# Side-chain replacements in a minibinder for a phage gp6-like connector protein

The target is a phage gp6-like head-tail connector protein from Hyphomicrobiales.

Target sequence: MIVSFETSALRALCASLDAAERELGADDARSLNTILSDIEALDTANEFLELAMDDARVLSSNAIEVAVGREHRAILVPVGVRYRIQPDGSPDWSTVRYLKLTALPPRR

Starting binder sequence: MQYITRYVEVAGRTVRMDVKAEQLAPNRYAVDVRVILLGRDGKPLRRLARVKREVTEDPESSVRLVVDGDGLVLDIQGDIYPLDLQ

In silico complex, binder last:
């Protein structure tokens, strides 16, 4: 899957391990790099949710929240055309082929 | 008014992106993005996309063509528009 970014600042952060380490710390930067690499190797968001298990969940806003090491979390939203909406209003994650990283907030 | 042209090679094909951009405010731009498949002689063969919208960052950084294996997507400020090269 392609991961896109809400801002060029987020894209630059994720494109450089050194930048990610400065912003997130070394452990969380490596966790983020692994998460993004896993998403890129997979075909659908549902496959990522299955891989991540308890580290990821779908929020009521229909975003994916995934733990990034111990101190952070990543917020990913479905983007692109042609993904399906289920009767309950949630995305059919098996049809989501593109995710956008919108934020890297600290853990709650 | 700003005009941006970019070329990308993908799967033996040449694609040109033309962006016409007008700055409306310090963090607000109106963009008109056209993506064109080119022939061997550099002449337009087919329009792959046309998108008119606003962006909140400089179009030089917020509007991109991204290669995805043998495929191509238009990325506008993280919103993805898949392009059909077939």
């Amino acid at each position: 899957m392609i991961v896109s970014f809400e801002t060029s600042a987020l894209r630059a952060l994720c494109a450089s391990l050194d930048a990610a380490e400065r912003e997130l710390g070394a452990d969380d930067a490596r966790s983020l790099n692994t998460i993004l690499s896993d998403i890129e190797a997979l075909d659908t968001a549902n496959e990522f949710l299955e891989l991540a298990m308890d580290d990821a969940r779908v929020l009521s806003s229909n975003a994916i929240e995934v733990a990034v090491g111990r101190e952070h979390r990543a917020i990913l939203v479905p983007v692109g055309v042609r993904y399906r909406i289920q009767p309950d209003g949630s995305p059919d994650w098996s049809t989501v082929r593109y995710l956008k990283l919108t934020a890297l907030p600290p853990r709650r | 008014m700003q005009y941006i042209t970019r070329y990308v090679e993908v799967a033996g094909r040449t694609v040109r992106m033309d962006v016409k951009a007008e700055q409306l405010a310090p963090n607000r731009y109106a963009v008109d993005v056209r993506v064109i498949l080119l022939g061997r002689d550099g002449k337009p063969l087919r329009r792959l996309a046309r998108v008119k919208r606003e962006v909140t960052e400089d179009p030089e950084s917020s509007v991109r063509l991204v290669v995805d294996g043998d495929g191509l997507v238009l990325d506008i400020q993280g919103d993805i528009y898949p392009l059909d090269l077939q």

All structures and binding effects described here are computed predictions, not experimental findings.

## Step 1: A11S + D18R + Q77D

Taken as a set, A11S + D18R + Q77D is predicted to disfavor binding. Binder residues A11 and D18 make no lasting contact with the target, while loop residue Q77 grazes target F5, E6 and K100. The variant cannot be placed reliably. An aspartate near target E6 might be repelled, but the other replacements could also matter. The starting design remains the running best.

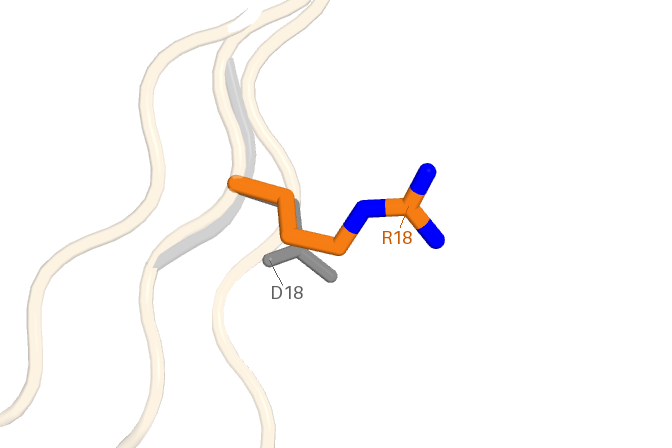
D18R is overlaid on the earlier pose, old side chain gray and new orange, with no target residue (otherwise blue) near enough to draw. Each close-up shows one of several predicted models, with close polar atoms joined by dashes; the text follows the consensus of the predictions, so the two can differ.

## Step 2: S61H + Q77E

Predicted affinity for the S61H + Q77E variant goes down. Binder S61, in a loop, makes a backbone hydrogen bond to target R11, and the new pose is too uncertain to show whether it survives. An acid again occupies position 77, so repulsion from target E6 remains plausible, though the histidine may contribute. Neither replacement is kept.

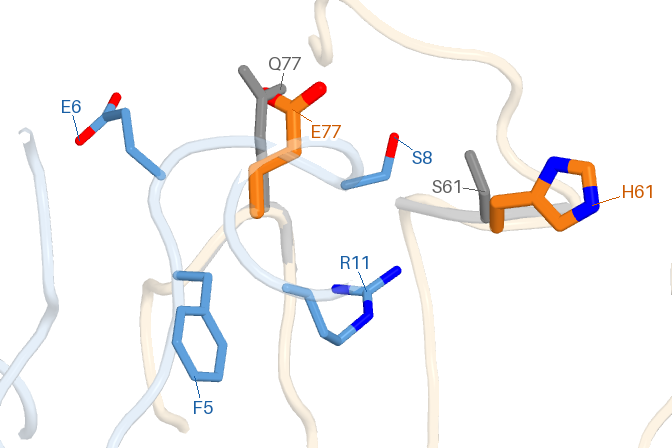
S61H + Q77E is overlaid on the earlier pose beside target F5, E6, S8 and R11.

## Step 3: E60A + S61E

Modelled engagement of the target by the E60A + S61E variant intensifies. Binder E61 retains the backbone hydrogen bond to target R11 and adds a hydrogen bond to target S8, whose hydroxyl suits a carboxylate partner. Position 60 has no stable contact before or after. Shifting the acid one place along the loop may put it to better use, and the pair enters the running best.

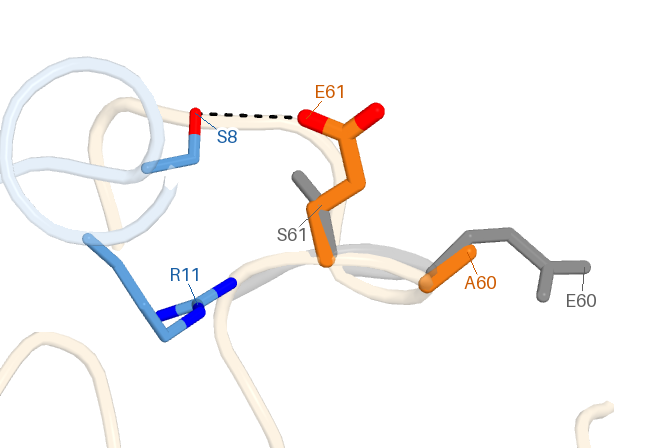
E60A + S61E is shown with target S8 and R11.

## Step 4: D68R + V73E

Bearing D68R + V73E, the binder is expected to bind the target less strongly. Binder D68 on strand 5 rests against target I2, and V73 on strand 6 meets both I2 and Y98. No dependable pose emerges for the variant. Trading valine for a charged group beside this hydrophobic patch may be costly, and the pair is dropped.

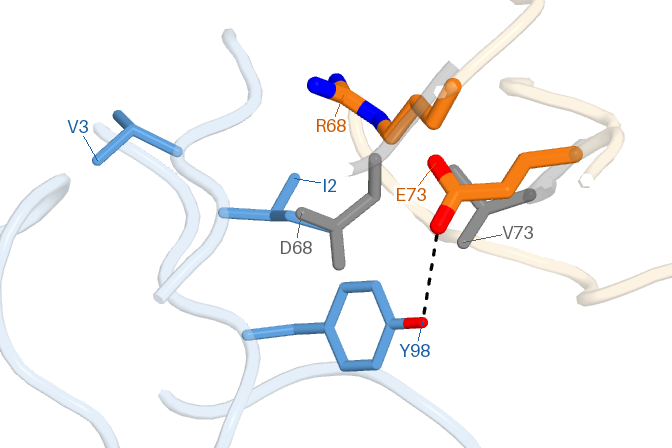
D68R + V73E is shown with target I2, V3 and Y98.

## Step 5: R64W + I80H

For R64W + I80H, the predicted outcome is a large loss of affinity. Binder R64 on strand 5 lies against target R11 despite their shared charge, and I80 on strand 7 nestles among target S4, V79 and Y98. The variant's placement is unresolved. Polar histidine may fit the isoleucine site poorly, or tryptophan may be too bulky. The running best stands.

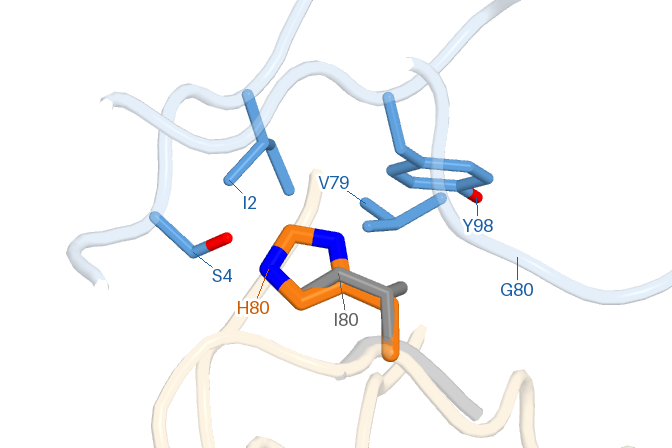
I80H is shown with target I2, S4, V79, G80 and Y98.

## Step 6: R47E + V66F

Taken together, R47E + V66F appears in the model to favor binding greatly. On strand 5, binder V66 only brushes target I2, whereas the larger F66 packs against it. Position 47 on strand 4 makes no steady contact in either form. Binder I80 gains target G80, while V73 loses target I2 and Y98. Better coverage of I2 is a likely explanation, though V66F is not tested alone. Both replacements are carried forward.

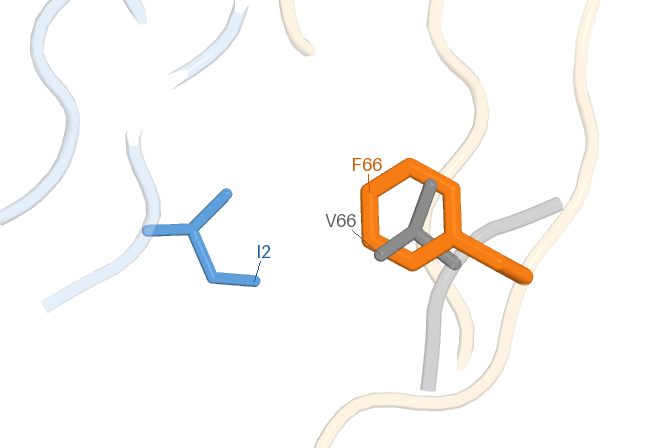
V66F is shown with target I2.

## Step 7: E57K + E61D + F66D

Predicted affinity for the E57K + E61D + F66D variant falls sharply. Binder loop residue E57 lies against target T7 and hydrogen-bonds to both the backbone and side chain of target S8. Lysine cannot accept such bonds, and aspartate at 66 is a poor partner for target I2. Without a reliable pose, neither effect can be separated from shortening E61. All three are discarded.

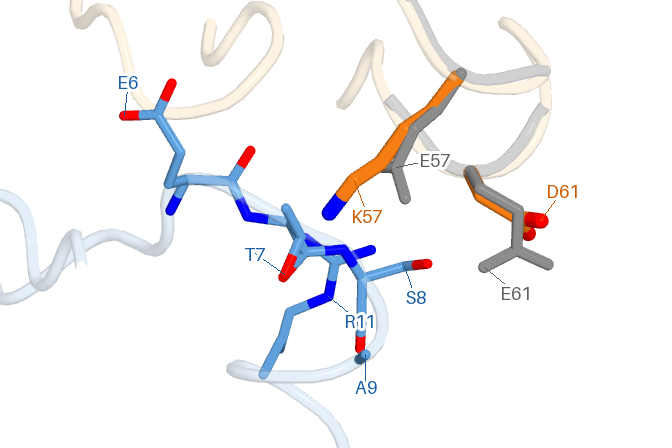
E57K + E61D is overlaid on the earlier pose beside target E6, T7, S8, A9 and R11.

## Step 8: E22R + E61K

Computed engagement by the E22R + E61K variant persists about unchanged. Binder K61 leans on target S8 in place of the backbone hydrogen bond to target R11, and position 22 on strand 2 stays out of steady contact. Position 61 thus seems to tolerate either charge. The running best retains E22 and E61.

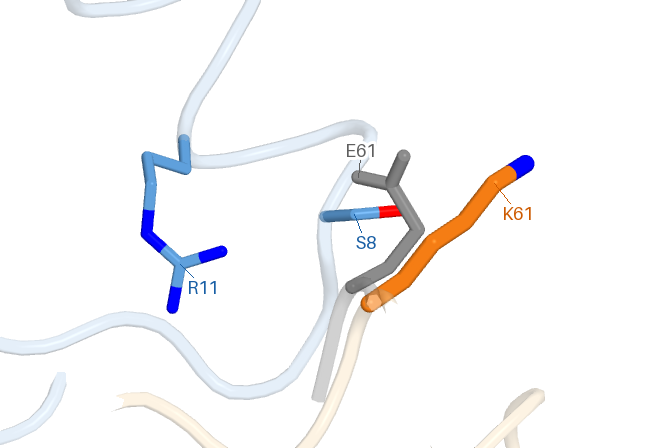
E61K is shown with target S8 and R11.

## Step 9: R64K + P82I

With R64K + P82I, the binder is predicted to hold the target less strongly. Binder K64 keeps the like-charge contact with target R11. On strand 7, I82 preserves proline's packing against target G80 and Y98, adding packing and a backbone hydrogen bond with target R82. These contacts do not explain the loss, although proline's rigidity may matter. The pair is not kept.

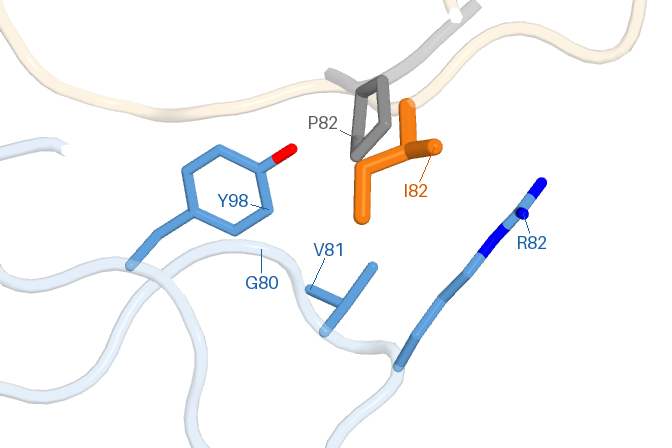
P82I is shown with target G80, V81, R82 and Y98.

## Step 10: E57F + E61K

The prediction for E57F + E61K is a large loss of affinity. The variant has no trustworthy pose. Because E61K is tolerated in step 8, suspicion falls on E57F, whose ring cannot reproduce glutamate's hydrogen bonds to target S8. The running best is unchanged.

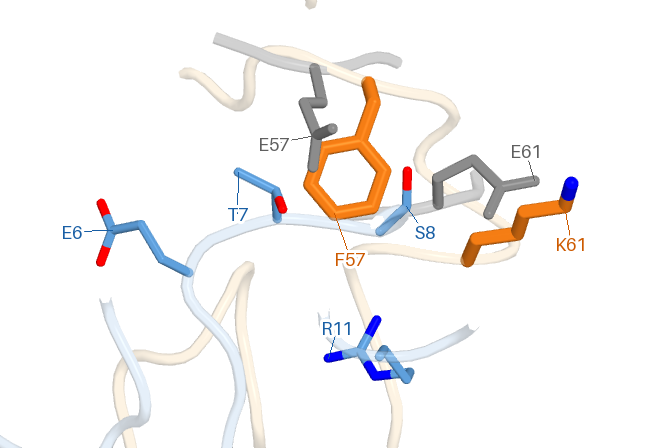
E57F + E61K is shown with target E6, T7, S8 and R11.

## Step 11: V73Y + Q77G

As a pair, V73Y + Q77G appears to disfavor binding in the model. Binder Y73 reaches target I2 and Y98, while G77 no longer grazes target E6. Binder D75 gains a salt bridge to target R11, but D79 loses its bridge to target K100, and I80 exchanges target V79 and G80 for I2. The disturbance along strand 7 may outweigh the added contacts, and both replacements are dropped.

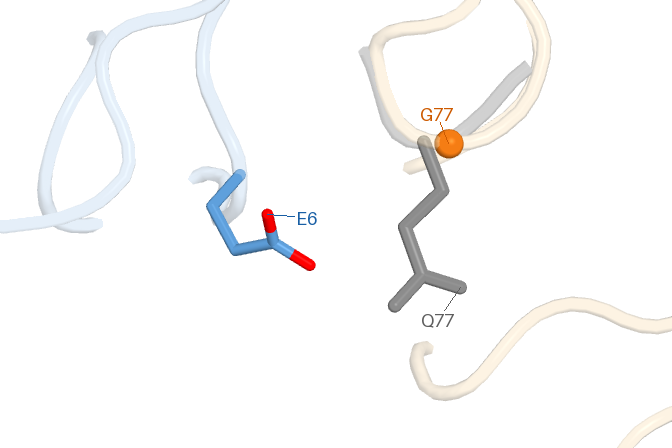
Q77G is shown with target E6.

## Step 12: E57H + D68M

Predicted affinity for the E57H + D68M variant drops steeply. Binder H57 still touches target T7 but loses the hydrogen bonds to S8. M68 keeps target I2 and adds Y98, while binder I80 loses target G80. The extra hydrophobic contact apparently cannot compensate for the missing polar ones, and the running best stays.

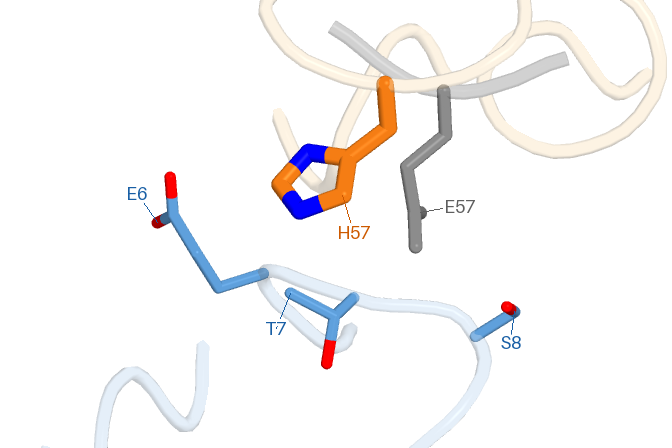
E57H is shown with target E6, T7 and S8.

## Step 13: E57I + E61K

Modelled engagement by the E57I + E61K variant wanes severely. Its position on the target is uncertain, but isoleucine has no side-chain acceptor to offer target S8. As in step 10, losing binder E57 is the likelier cause. Neither replacement is retained.

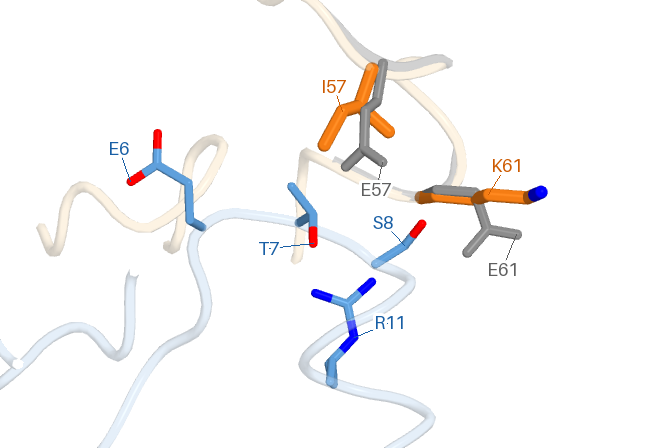
E57I + E61K is overlaid on the earlier pose beside target E6, T7, S8 and R11.

## Step 14: D79Y + P82L

Carrying D79Y + P82L, the binder is expected to bind far less strongly. Tyrosine removes the charge that pairs binder D79 with target K100, and leucine replaces the rigid proline beside target G80 and Y98. With no clear pose, either change on strand 7 could be responsible. The pair is set aside.

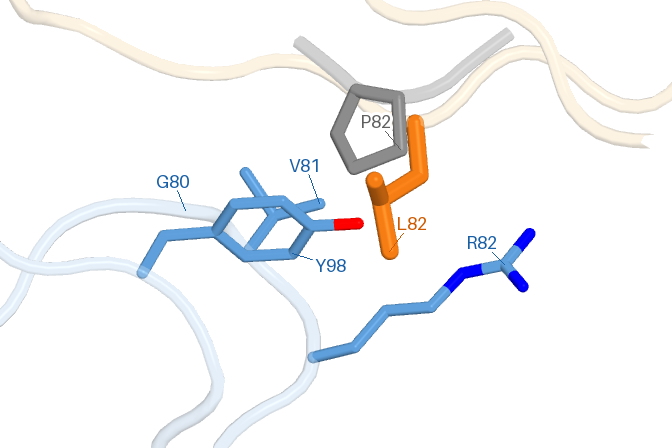
P82L is shown with target G80, V81, R82 and Y98.

## Step 15: D75L + Q77Y

For D75L + Q77Y, the computed outcome is a large loss of affinity. Binder D75 on strand 6 only skims target S4, and Q77 has similarly light contacts. These do not explain so large an effect, and the variant cannot be positioned with confidence. The running best keeps both polar residues.

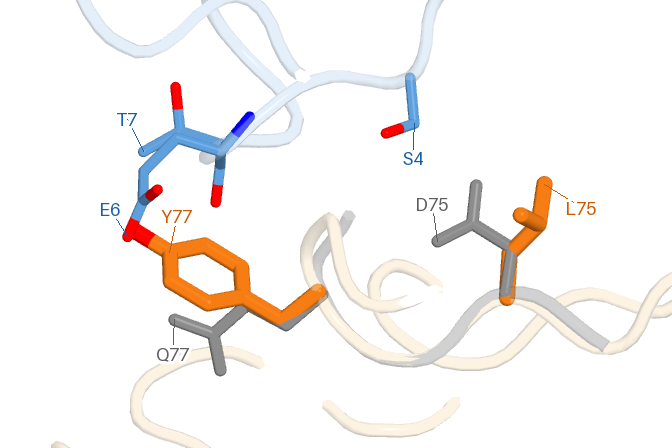
D75L + Q77Y is overlaid on the earlier pose beside target S4, E6 and T7.

## Step 16: E61L + I80Y

Taken jointly, E61L + I80Y is predicted to disfavor binding strongly. Binder L61 loses the backbone hydrogen bond to target R11. Y80 keeps target S4 and Y98 but trades V79 and G80 for I2, which binder F66 no longer contacts. A salt bridge from binder D75 to target R11 and a hydrogen bond from Q77 to target E6 appear. The bulky tyrosine may shift the interface unfavorably, and the variant is rejected.

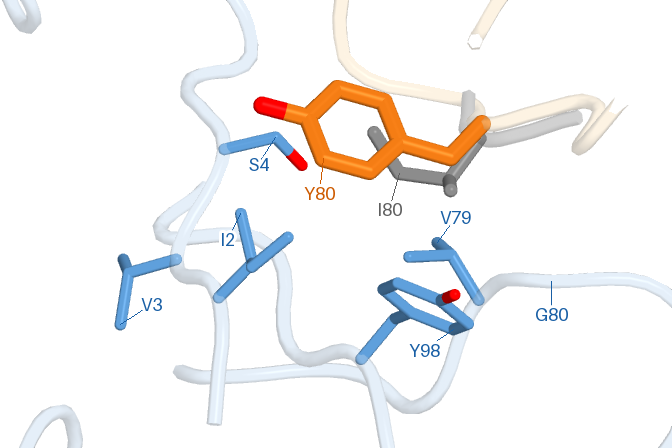
I80Y is shown with target I2, V3, S4, V79, G80 and Y98.

## Step 17: F66I + D68K + G71E

Predicted affinity for the F66I + D68K + G71E variant rises greatly. Binder I66 and K68 both keep contact with target I2, and the long lysine also donates hydrogen bonds to the backbone of target M1 and E40. On strand 6, E71 packs against and hydrogen-bonds to target Y98, where glycine has no steady contact. Binder V73 regains target I2 and Y98, although I80 loses target G80. Polar bonds around a hydrophobic patch plausibly explain the gain, and all three replacements join the running best.

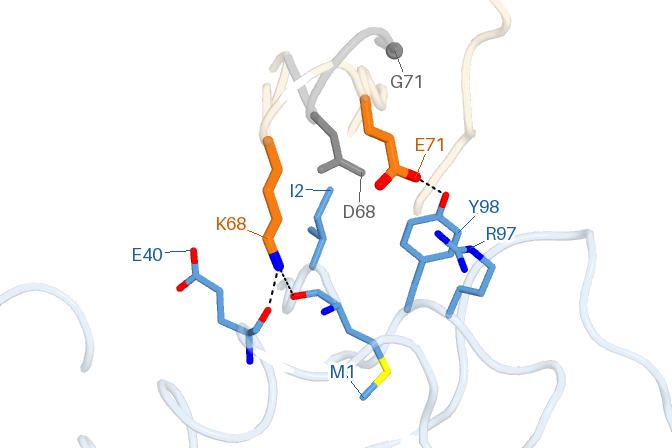
D68K + G71E is shown with target M1, I2, E40, R97 and Y98.

## Step 18: T56S + K68L + E71G

Computed engagement by the T56S + K68L + E71G variant weakens sharply. Binder L68 still meets target I2 but loses lysine's hydrogen bonds, and G71 gives up target Y98. Binder I66 and V73 lose their packing too, while G78 gains a backbone-to-backbone hydrogen bond with target F5. Loop position 56 has no stable contact either way, so the result supports a joint role for K68 and E71. Both stay in the running best.

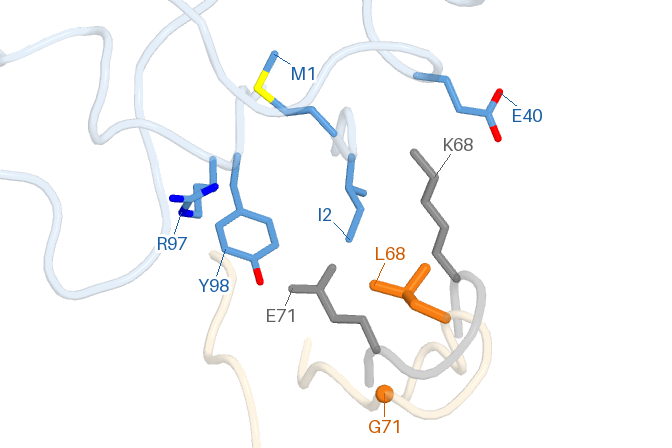
K68L + E71G is shown with target M1, I2, E40, R97 and Y98.

## Step 19: E57I + E61K + P82E

Bearing E57I + E61K + P82E, the binder is predicted to bind much less strongly. Binder K61 keeps the backbone hydrogen bond to target R11, and E82 rests against target R82 and Y98 as proline does. I57, however, merely brushes target E6 and T7. Its lost bonds to target S8 are the most evident explanation, and the variant is not kept.

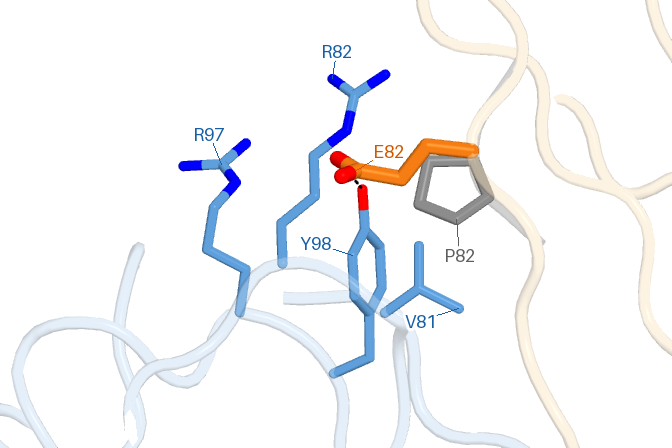
P82E is shown with target V81, R82, R97 and Y98.

## The final design and what the target wants

The overall best design comes from step 17 and is predicted to bind far better than the start. It carries R47E + E60A + S61E + V66I + D68K + G71E, and its interface is modelled with confidence.

Final binder sequence: MQYITRYVEVAGRTVRMDVKAEQLAPNRYAVDVRVILLGRDGKPLRELARVKREVTEDPAESVRLIVKGDELVLDIQGDIYPLDLQ

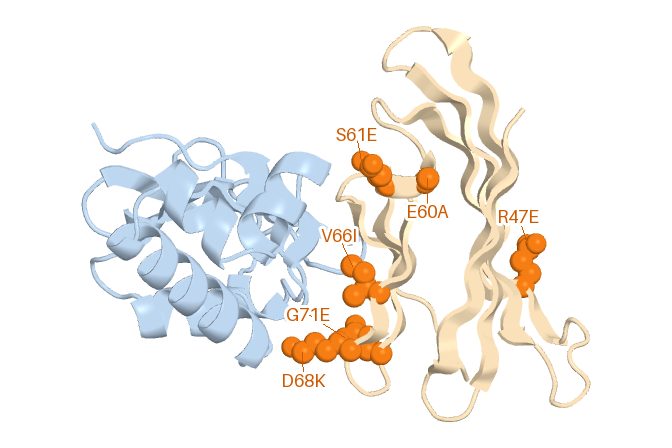
The final complex shows the target in pale blue and the binder in pale orange, with side chains that differ from the start as orange spheres.

The predictions favor hydrophobic coverage of target I2, V79 and Y98, supplied by binder I66, V73, I80 and P82. Around this patch they favor long polar side chains: a donor at 68 for the backbone of target M1 and E40, and an acceptor at 71 for target Y98. Binder acids D79 and D84 pair with target K100 and R82, G78 makes a backbone hydrogen bond to target S4, and R64 lies against target R11.

The most consistent preference is for glutamate at binder position 57, bonded to target S8, since every variant lacking it fares far worse. Nearby position 61 accepts either glutamate or lysine.

Because the replacements come in groups, individual cautions are inferences. The predictions argue against acids at binder positions 66, 73 and 77, aromatic rings at 80, and giving up D75, D79 or P82. They favor adding contacts where the bonds to target S8, the bridge to target K100 and the packing against target V79 all survive.